Varying a nanobody against a bacterial plasmid stabilization protein

Our target was a bacterial plasmid stabilization protein, or possibly one domain of it. The site of interest spanned a strand, helical segments and adjoining loops, with both hydrophobic and charged side chains.

The target sequence: MYKIKIIPHAQKDLDQLEDRIFAKIKNEIINLSKNPRPYGAIKLSNEEGYRIKIEDYKVLYRINDKIKEIFIYRIEHRKEAYR

The starting nanobody: QVQLQESGGGLVQPGGSLRLSCAASGFTVRDYTMSWVRQAPGEGREWVSSIGSVLGNTYYADSVKGRFTIARDNVKNTLYLLMDSLKSDDTAVYYCARIQRRTYGGIRTYWGQGTQVTVSS

A model of the two together, with the target as the first chain:
């Protein structure tokens, strides 16, 4: 299983979520430890990392397969990034 | 009905140790980011340490790193601050805090009543 780390900025993002979406995003983050590249994960083209989408949110993370670690570095509302 | 009750403060000599407890009710501690914040007389509140929701990642202010340890007991629904190598400038009222997630009223923090820690010879 992969070890998941949440950097301070991403912990702040989590702390600002509404309870209902928090519960869904929490479960998806935990599932990454078992499967770091789930069906809906997309490798980012503009930067190193992956994203998964949960409703109107995206979770951005990096995978280090050599040490089996995942770094969650951003959780944001898709429309808040509009501009 | 969120309640936070701190305990375990007291008078201790420099170099001593204390364990603070924060008993929580009305919510599950593991589901929220929890913090310790302290306030010395005549000073503003100073963040000390946090333990994050979800995975329990820990964070510390530079002034306490290596000396203090934040922990939680999910069975007892209790947050702890283990304080070692105490110094006189650690003297303060220590508050337990819960970071409230977004609601209609915005983001709020719930505070306990505090427990006094006094470090003096």
């Amino acid at each position: 299983m992969y070890k998941i780390k949440i950097i301070p900025h991403a912990q702040k993002d989590l702390d600002q979520l509404e309870d209902r979406i928090f519960a869904k995003i929490k479960n998806e983050i935990i599932n990454l430890s078992k499967n770091p590249r789930p069906y809906g994960a997309i490798k980012l083209s503009n930067e190193e990392g992956y994203r998964i989408k949960i409703e109107d949110y995206k979770v951005l993370y990096r995978i280090n397969d050599k040490i089996k670690e995942i770094f969650i570095y951003r959780i944001e509302h898709r429309k808040e990034a509009y501009r | 009905q969120v309640q936070l009750q701190e305990s375990g403060g007291g008078l201790v000599q420099p170099g001593g140790s204390l364990r603070l407890s924060c008993a929580a009710s009305g919510f599950t501690v593991r589901d929220y980011t929890m913090s310790w914040v302290r306030q010395a007389p005549g000073e503003g509140r100073e963040w000390v340490s946090s333990i994050g929701s979800v995975l329990g990642n820990t964070y510390y202010a530079d002034s306490v790193k290596g000396r203090f340890t934040i922990a939680r007991d999910n069975v007892k629904n209790t947050l702890y601050l283990l304080m070692d190598s105490l110094k006189s400038d650690d003297t303060a009222v220590y508050y337990c805090a819960r970071i409230q997630r977004r609601t209609y009223g915005g983001i709020r923090t719930y505070w306990g009543q505090g427990t006094q820690v006094t470090v003096s010879s």

Every structure and binding effect here was predicted by computer, and none was measured at the bench. Residues are numbered sequentially along each chain, without an antibody scheme. Each variant carried one mutation in the nanobody's parent sequence, meaning the best design so far, and only a predicted improvement replaced that parent.

We begin in CDR3 with Ile99 to Lys. The starting nanobody could not be placed reliably on the target, so the isoleucine's contacts were unknown. Introducing lysine was predicted to leave binding about the same. The placement stayed uncertain, and Ile99 was retained.

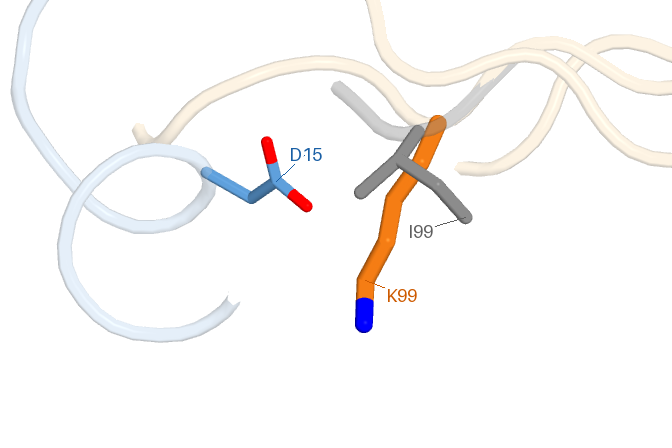
Ile99 to Lys near target Asp15, with the old side chain in gray, the new one in orange and the target in blue. Here and below, any dashes link polar atoms that lie close in one sampled model; the text counts only contacts that most of the models share.

Next door came Gln100 to Gly, again with no dependable contacts for the old residue. Under this mutation, predicted binding was better, and Gly100 entered the parent sequence. The nanobody now had a credible pose, although the glycine only grazed target Asp15. Removing the side chain may have relieved crowding or let the loop bend more favorably.

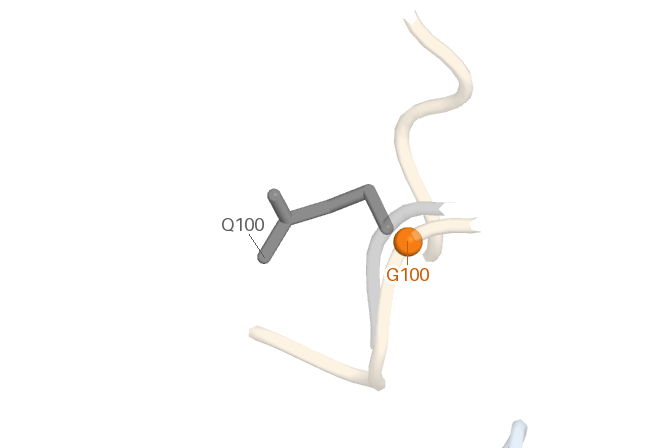
Gln100 to Gly, with no target residue near enough to be drawn.

Then came Arg101 to Gln, also in CDR3. The arginine lay against target Asp15, Leu17, Asp19 and Phe22, forming a salt bridge with Asp19. Computed affinity went down, and the pose became uncertain. Glutamine is shorter and neutral, so losing the charge pair probably contributed.

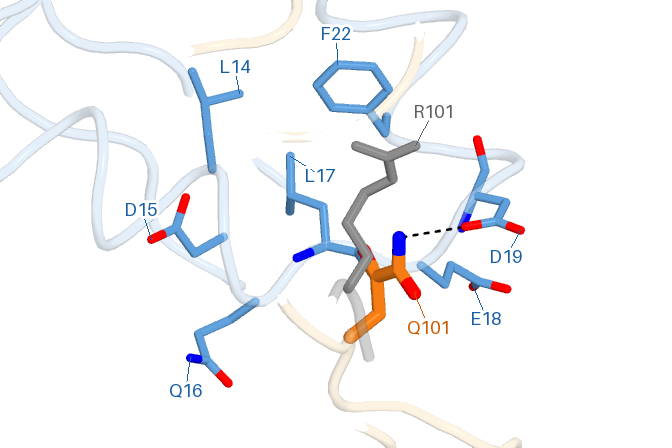
Arg101 to Gln, with target residues including Asp15, Leu17, Asp19 and Phe22.

In CDR1, Thr33 to Ile replaced a residue that hydrogen-bonded to target Gln11 and Asp15. Introducing isoleucine was predicted to lower binding sharply, and no reliable complex emerged. Both side chains branch near the backbone, but isoleucine lacks the hydroxyl, which suggested that this spot needed polarity.

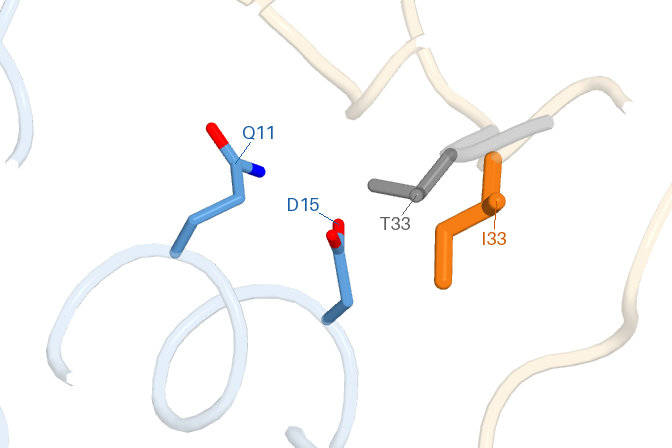
Thr33 to Ile beside target Gln11 and Asp15.

Arg101 to Trp returned to the arginine that paired with target Asp19. With tryptophan, modelled binding was far worse, and the nanobody had no clear placement. A rigid, neutral ring presumably could not replace a flexible chain with a positive tip.

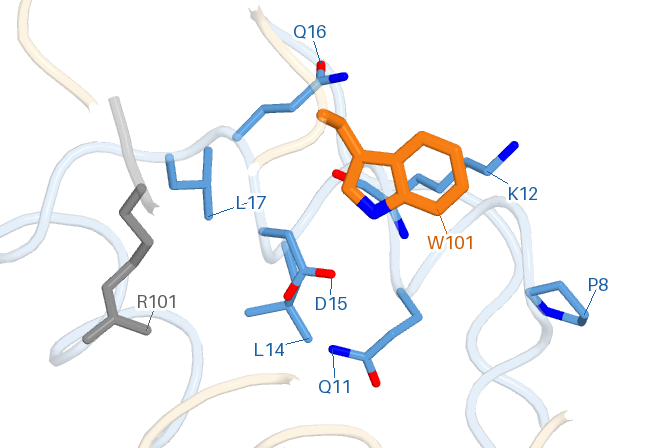
Arg101 to Trp laid onto the parent's pose, near target residues including Gln11, Leu14, Asp15 and Leu17.

Tyr32 to Lys changed a CDR1 residue that only brushed target Asp19. Predicted affinity fell, leaving no trustworthy pose, even though lysine might seem a natural partner for aspartate. So slight a contact did not explain the loss.

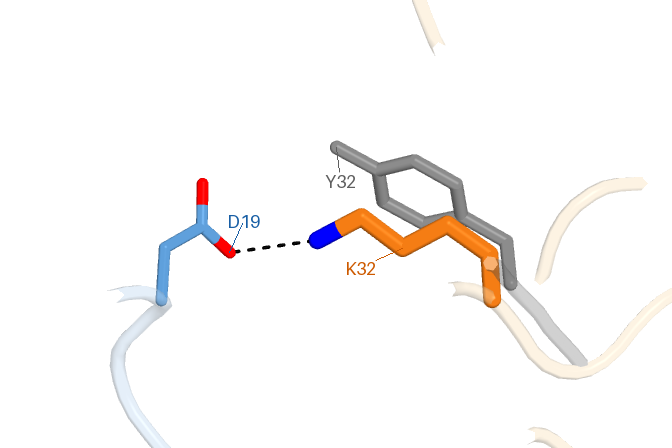
Tyr32 to Lys beside target Asp19.

Moving to CDR2, Val54 to Leu lengthened a side chain resting on target Phe22 and Lys26. Introducing leucine left predicted binding essentially intact. It touched Lys26 but no longer packed against Phe22, and nanobody Tyr59 lost its hydrogen bond to the backbone of target Ile6. Either hydrophobic residue seemed acceptable, and valine stayed.

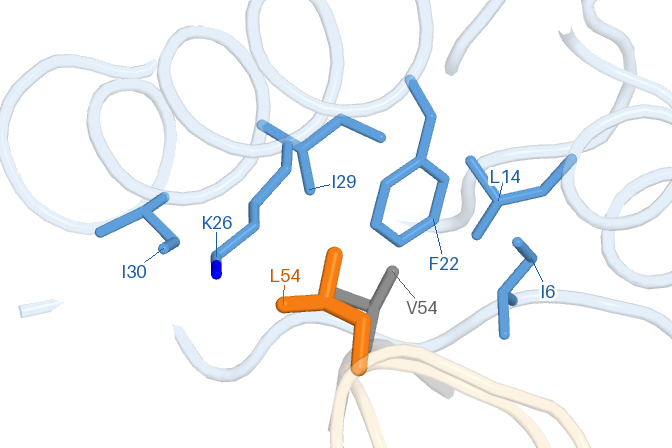
Val54 to Leu among target Ile6, Leu14, Phe22, Lys26, Ile29 and Ile30.

Leu55 to Ile altered the neighboring residue, which leaned on target Ile4. Under this mutation, computed binding was better, and Ile55 joined Gly100 in the parent sequence. Isoleucine reached both Ile4 and Ile6 of the target, although nanobody Tyr59 again lost its bond to Ile6. Moving the branch point probably improved the fit against this hydrophobic strand.

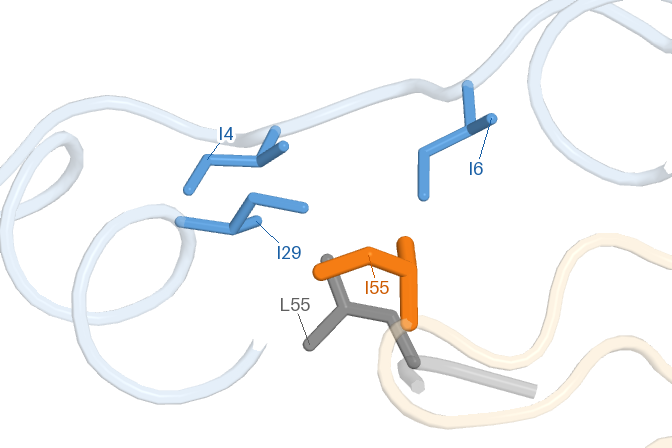
Leu55 to Ile near target Ile4, Ile6 and Ile29.

Arg101 to Trp was then tried in this new parent, where arginine contacted target Asp15, Leu17 and Phe22 and still paired with Asp19. Predicted affinity dropped steeply, with no dependable pose. The change in CDR2 apparently had not made the arginine dispensable.

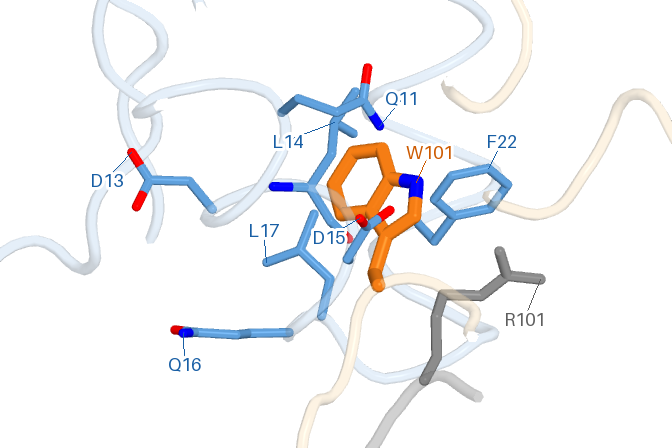
Arg101 to Trp laid onto the parent's pose, near target residues including Asp15, Leu17 and Phe22.

Thr33 to Arg revisited the threonine bonded to target Gln11 and Asp15. Introducing arginine was predicted to make little difference to binding, so threonine remained. Arginine rested against Asp15 without those bonds. Elsewhere in the nanobody, the Ser53 backbone gained hydrogen bonds to Gln11 and Asp15, and the Asn57 backbone bonded to Gln11, while Ser53 lost its side-chain bond to Gln11 and Tyr59 left target Pro8. These gains and losses may have cancelled.

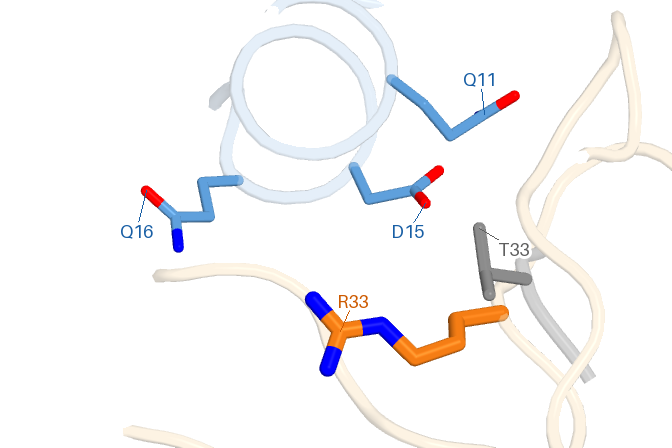
Thr33 to Arg near target Gln11, Asp15 and Gln16.

Tyr32 to Val again replaced the ring that lightly touched target Asp19. With valine, predicted binding was far worse, and the complex could not be modelled with confidence. Taken with the lysine variant, this hinted that tyrosine supported the nanobody's own loop structure, something its target contacts could not establish.

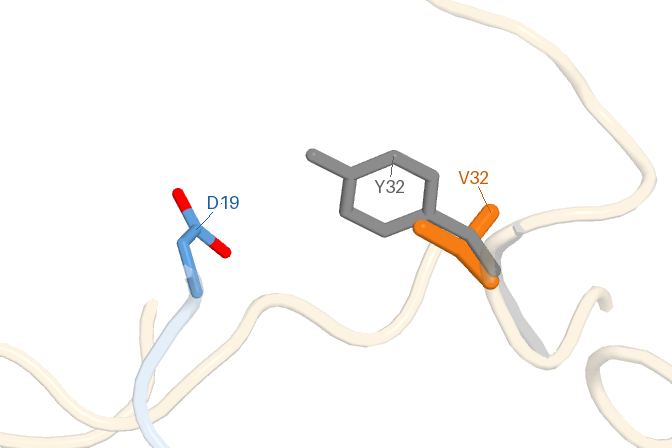
Tyr32 to Val beside target Asp19.

Ile55 to Tyr exchanged the side chain lying on target Ile4 and Ile6. Computed affinity declined. Tyrosine kept Ile4 and reached target Ile29 and Ile30 but gave up Ile6, while nanobody Tyr59 regained its bond to the Ile6 backbone. A compact hydrophobic shape seemed to suit this spot better than a large ring with wider reach.

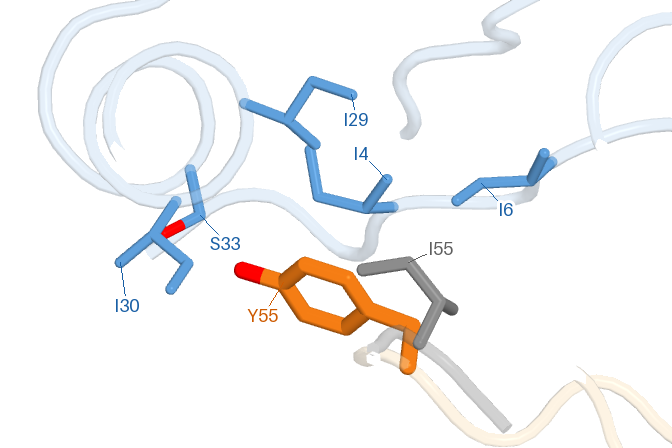
Ile55 to Tyr among target Ile4, Ile6, Ile29, Ile30 and Ser33.

Gly52 to Leu added a side chain where CDR2 just skimmed target Gln11. Introducing leucine was predicted to weaken binding greatly, and the pose was no longer reliable. There may have been no room for it, or the loop may have needed glycine's backbone freedom.

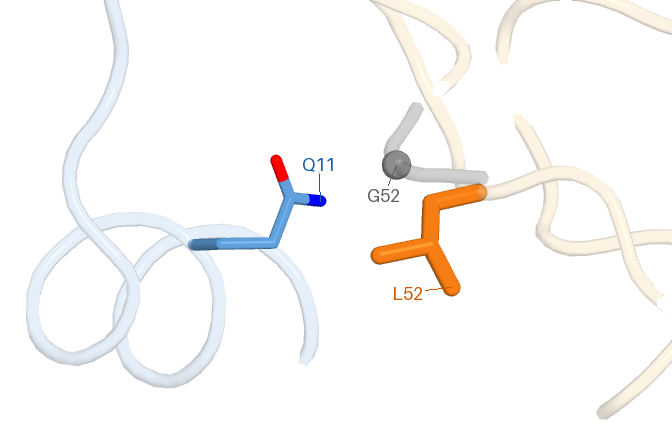
Gly52 to Leu beside target Gln11.

Asn57 to Asp changed a CDR2 residue that hydrogen-bonded to the backbone of target Ile6. Under this mutation, modelled binding was far better, and Asp57 was carried forward. Aspartate kept that bond, and its nanobody neighbors gained contacts: the Ser53 backbone bonded to target Lys26, Val54 met Ile6, and Tyr59 recovered its bond to the Ile6 backbone. The whole loop probably sat better. Attraction to nearby target Lys5 might have helped, although no salt bridge was seen.

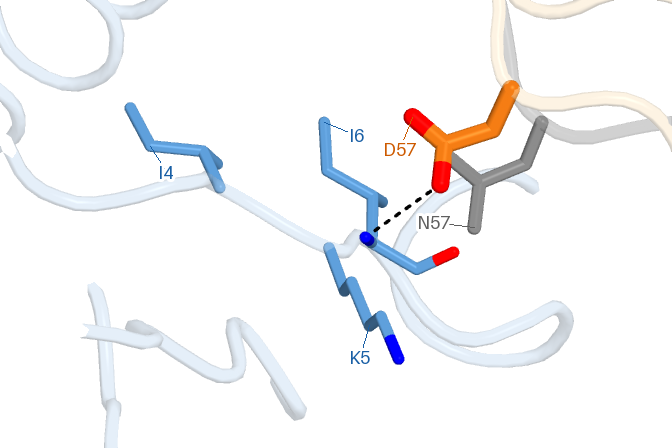
Asn57 to Asp alongside target Ile4, Lys5 and Ile6.

Next was Ser53 to Lys. This serine hydrogen-bonded to target Gln11 and Lys26 through its backbone and to Gln11 through its hydroxyl, and it touched Phe22. Predicted affinity plunged, and no convincing pose remained. A long, positive side chain probably fitted poorly in such close quarters.

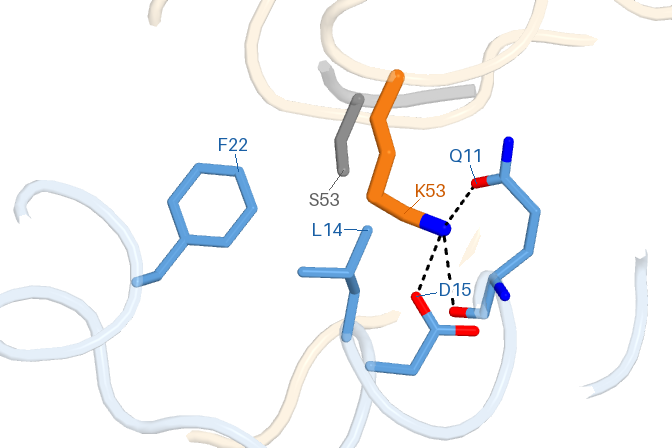
Ser53 to Lys among target Gln11, Leu14, Asp15 and Phe22.

Thr33 to His offered another replacement for the hydrogen-bonding partner of target Gln11 and Asp15. Introducing histidine left computed binding about level, and the parent sequence stood. Histidine packed against both residues and hydrogen-bonded to Asp15. Since arginine was also tolerated and isoleucine was not, polarity appeared to matter more than size.

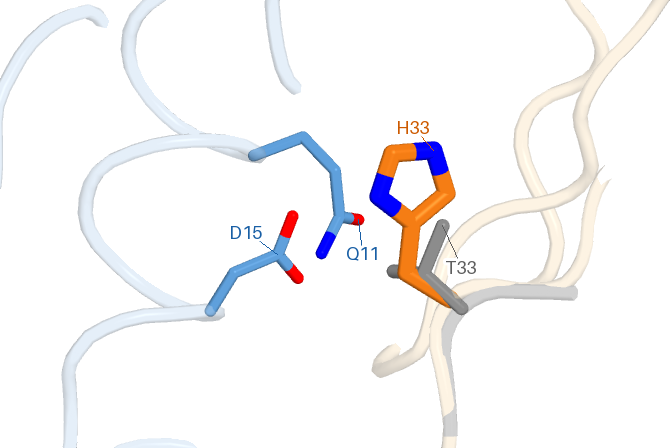
Thr33 to His beside target Gln11 and Asp15.

Arg101 to Val shortened the side chain that ran across target Asp15, Leu17 and Phe22 to Asp19. With valine, predicted binding was far worse, and the placement was unresolved. Like glutamine and tryptophan, valine could not form the salt bridge, a plausible common cause.

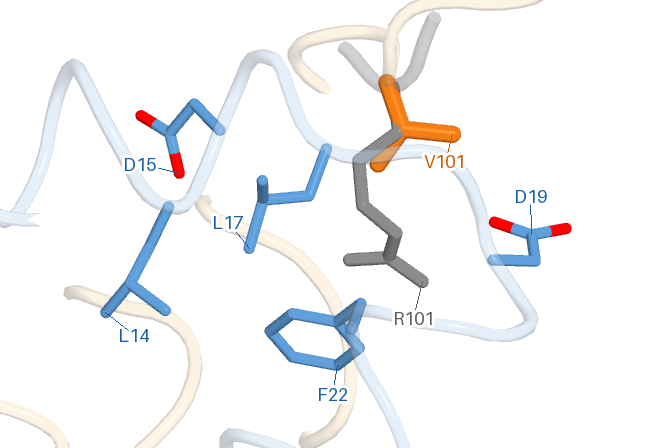
Arg101 to Val near target Leu14, Asp15, Leu17, Asp19 and Phe22.

Asp57 to Ile replaced the residue bonded to the backbone of target Ile6. Computed affinity went down sharply. Isoleucine still touched Ile6, but without the hydrogen bond. In the nanobody, Ser53 also lost its bond to target Lys26, Val54 left Ile6, and Arg102 left target Glu18. Removing a polar anchor seemed to unsettle the wider interface.

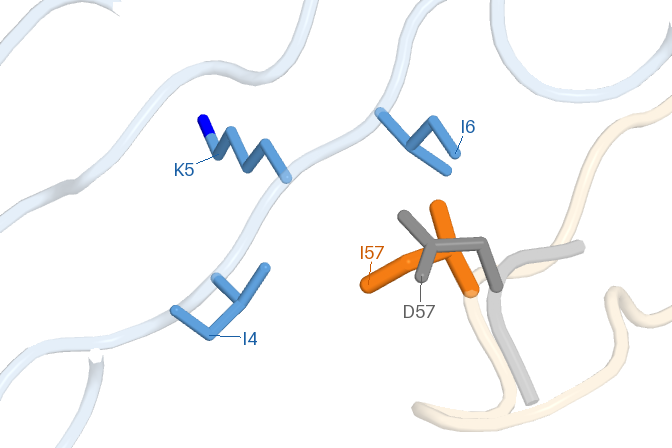
Asp57 to Ile alongside target Ile4, Lys5 and Ile6.

The best design overall therefore combined Gln100 to Gly, Leu55 to Ile and Asn57 to Asp. Its interface was modelled with confidence, and its predicted binding was far better than that of the start.

The final sequence: QVQLQESGGGLVQPGGSLRLSCAASGFTVRDYTMSWVRQAPGEGREWVSSIGSVIGDTYYADSVKGRFTIARDNVKNTLYLLMDSLKSDDTAVYYCARIGRRTYGGIRTYWGQGTQVTVSS

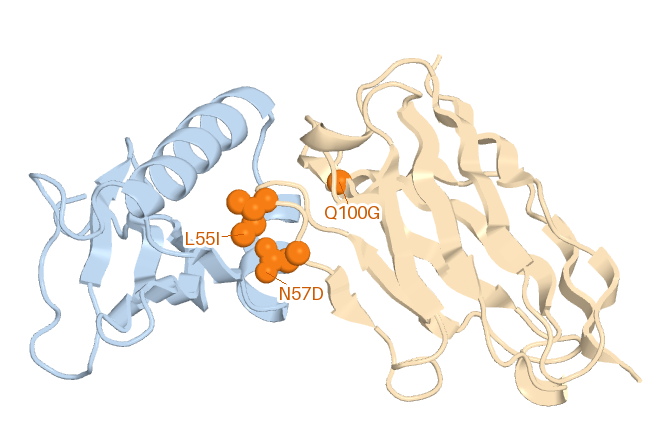
The whole final complex, with the target in pale blue, the nanobody in pale orange and side chains that differ from the start as orange spheres.

So what did this target want from a binder? Along its strand, the predictions favored Ile55 against target Ile4, with Asp57 and Tyr59 hydrogen-bonding to the backbone of target Ile6. Beside them, they favored a modest hydrophobic residue at 54, where valine nestled among target Ile6, Leu14, Phe22, Lys26, Ile29 and Ile30. Facing target Gln11 and Asp15, they favored a polar residue at 33, with small Gly52 and Ser53 next to Gln11.

In CDR3, they favored glycine at 100 and arginine at 101, paired with target Asp19. Nanobody Arg102 also engaged target Gln16 through Glu18, and Asp31 in CDR1 formed a salt bridge with target Lys26, though neither position was varied. The predictions argued against neutral replacements for Arg101, bulk at 52 or 53, a large ring at 55, and purely hydrophobic side chains at 33 or 57. They also favored keeping Tyr32, however little of the target it touched.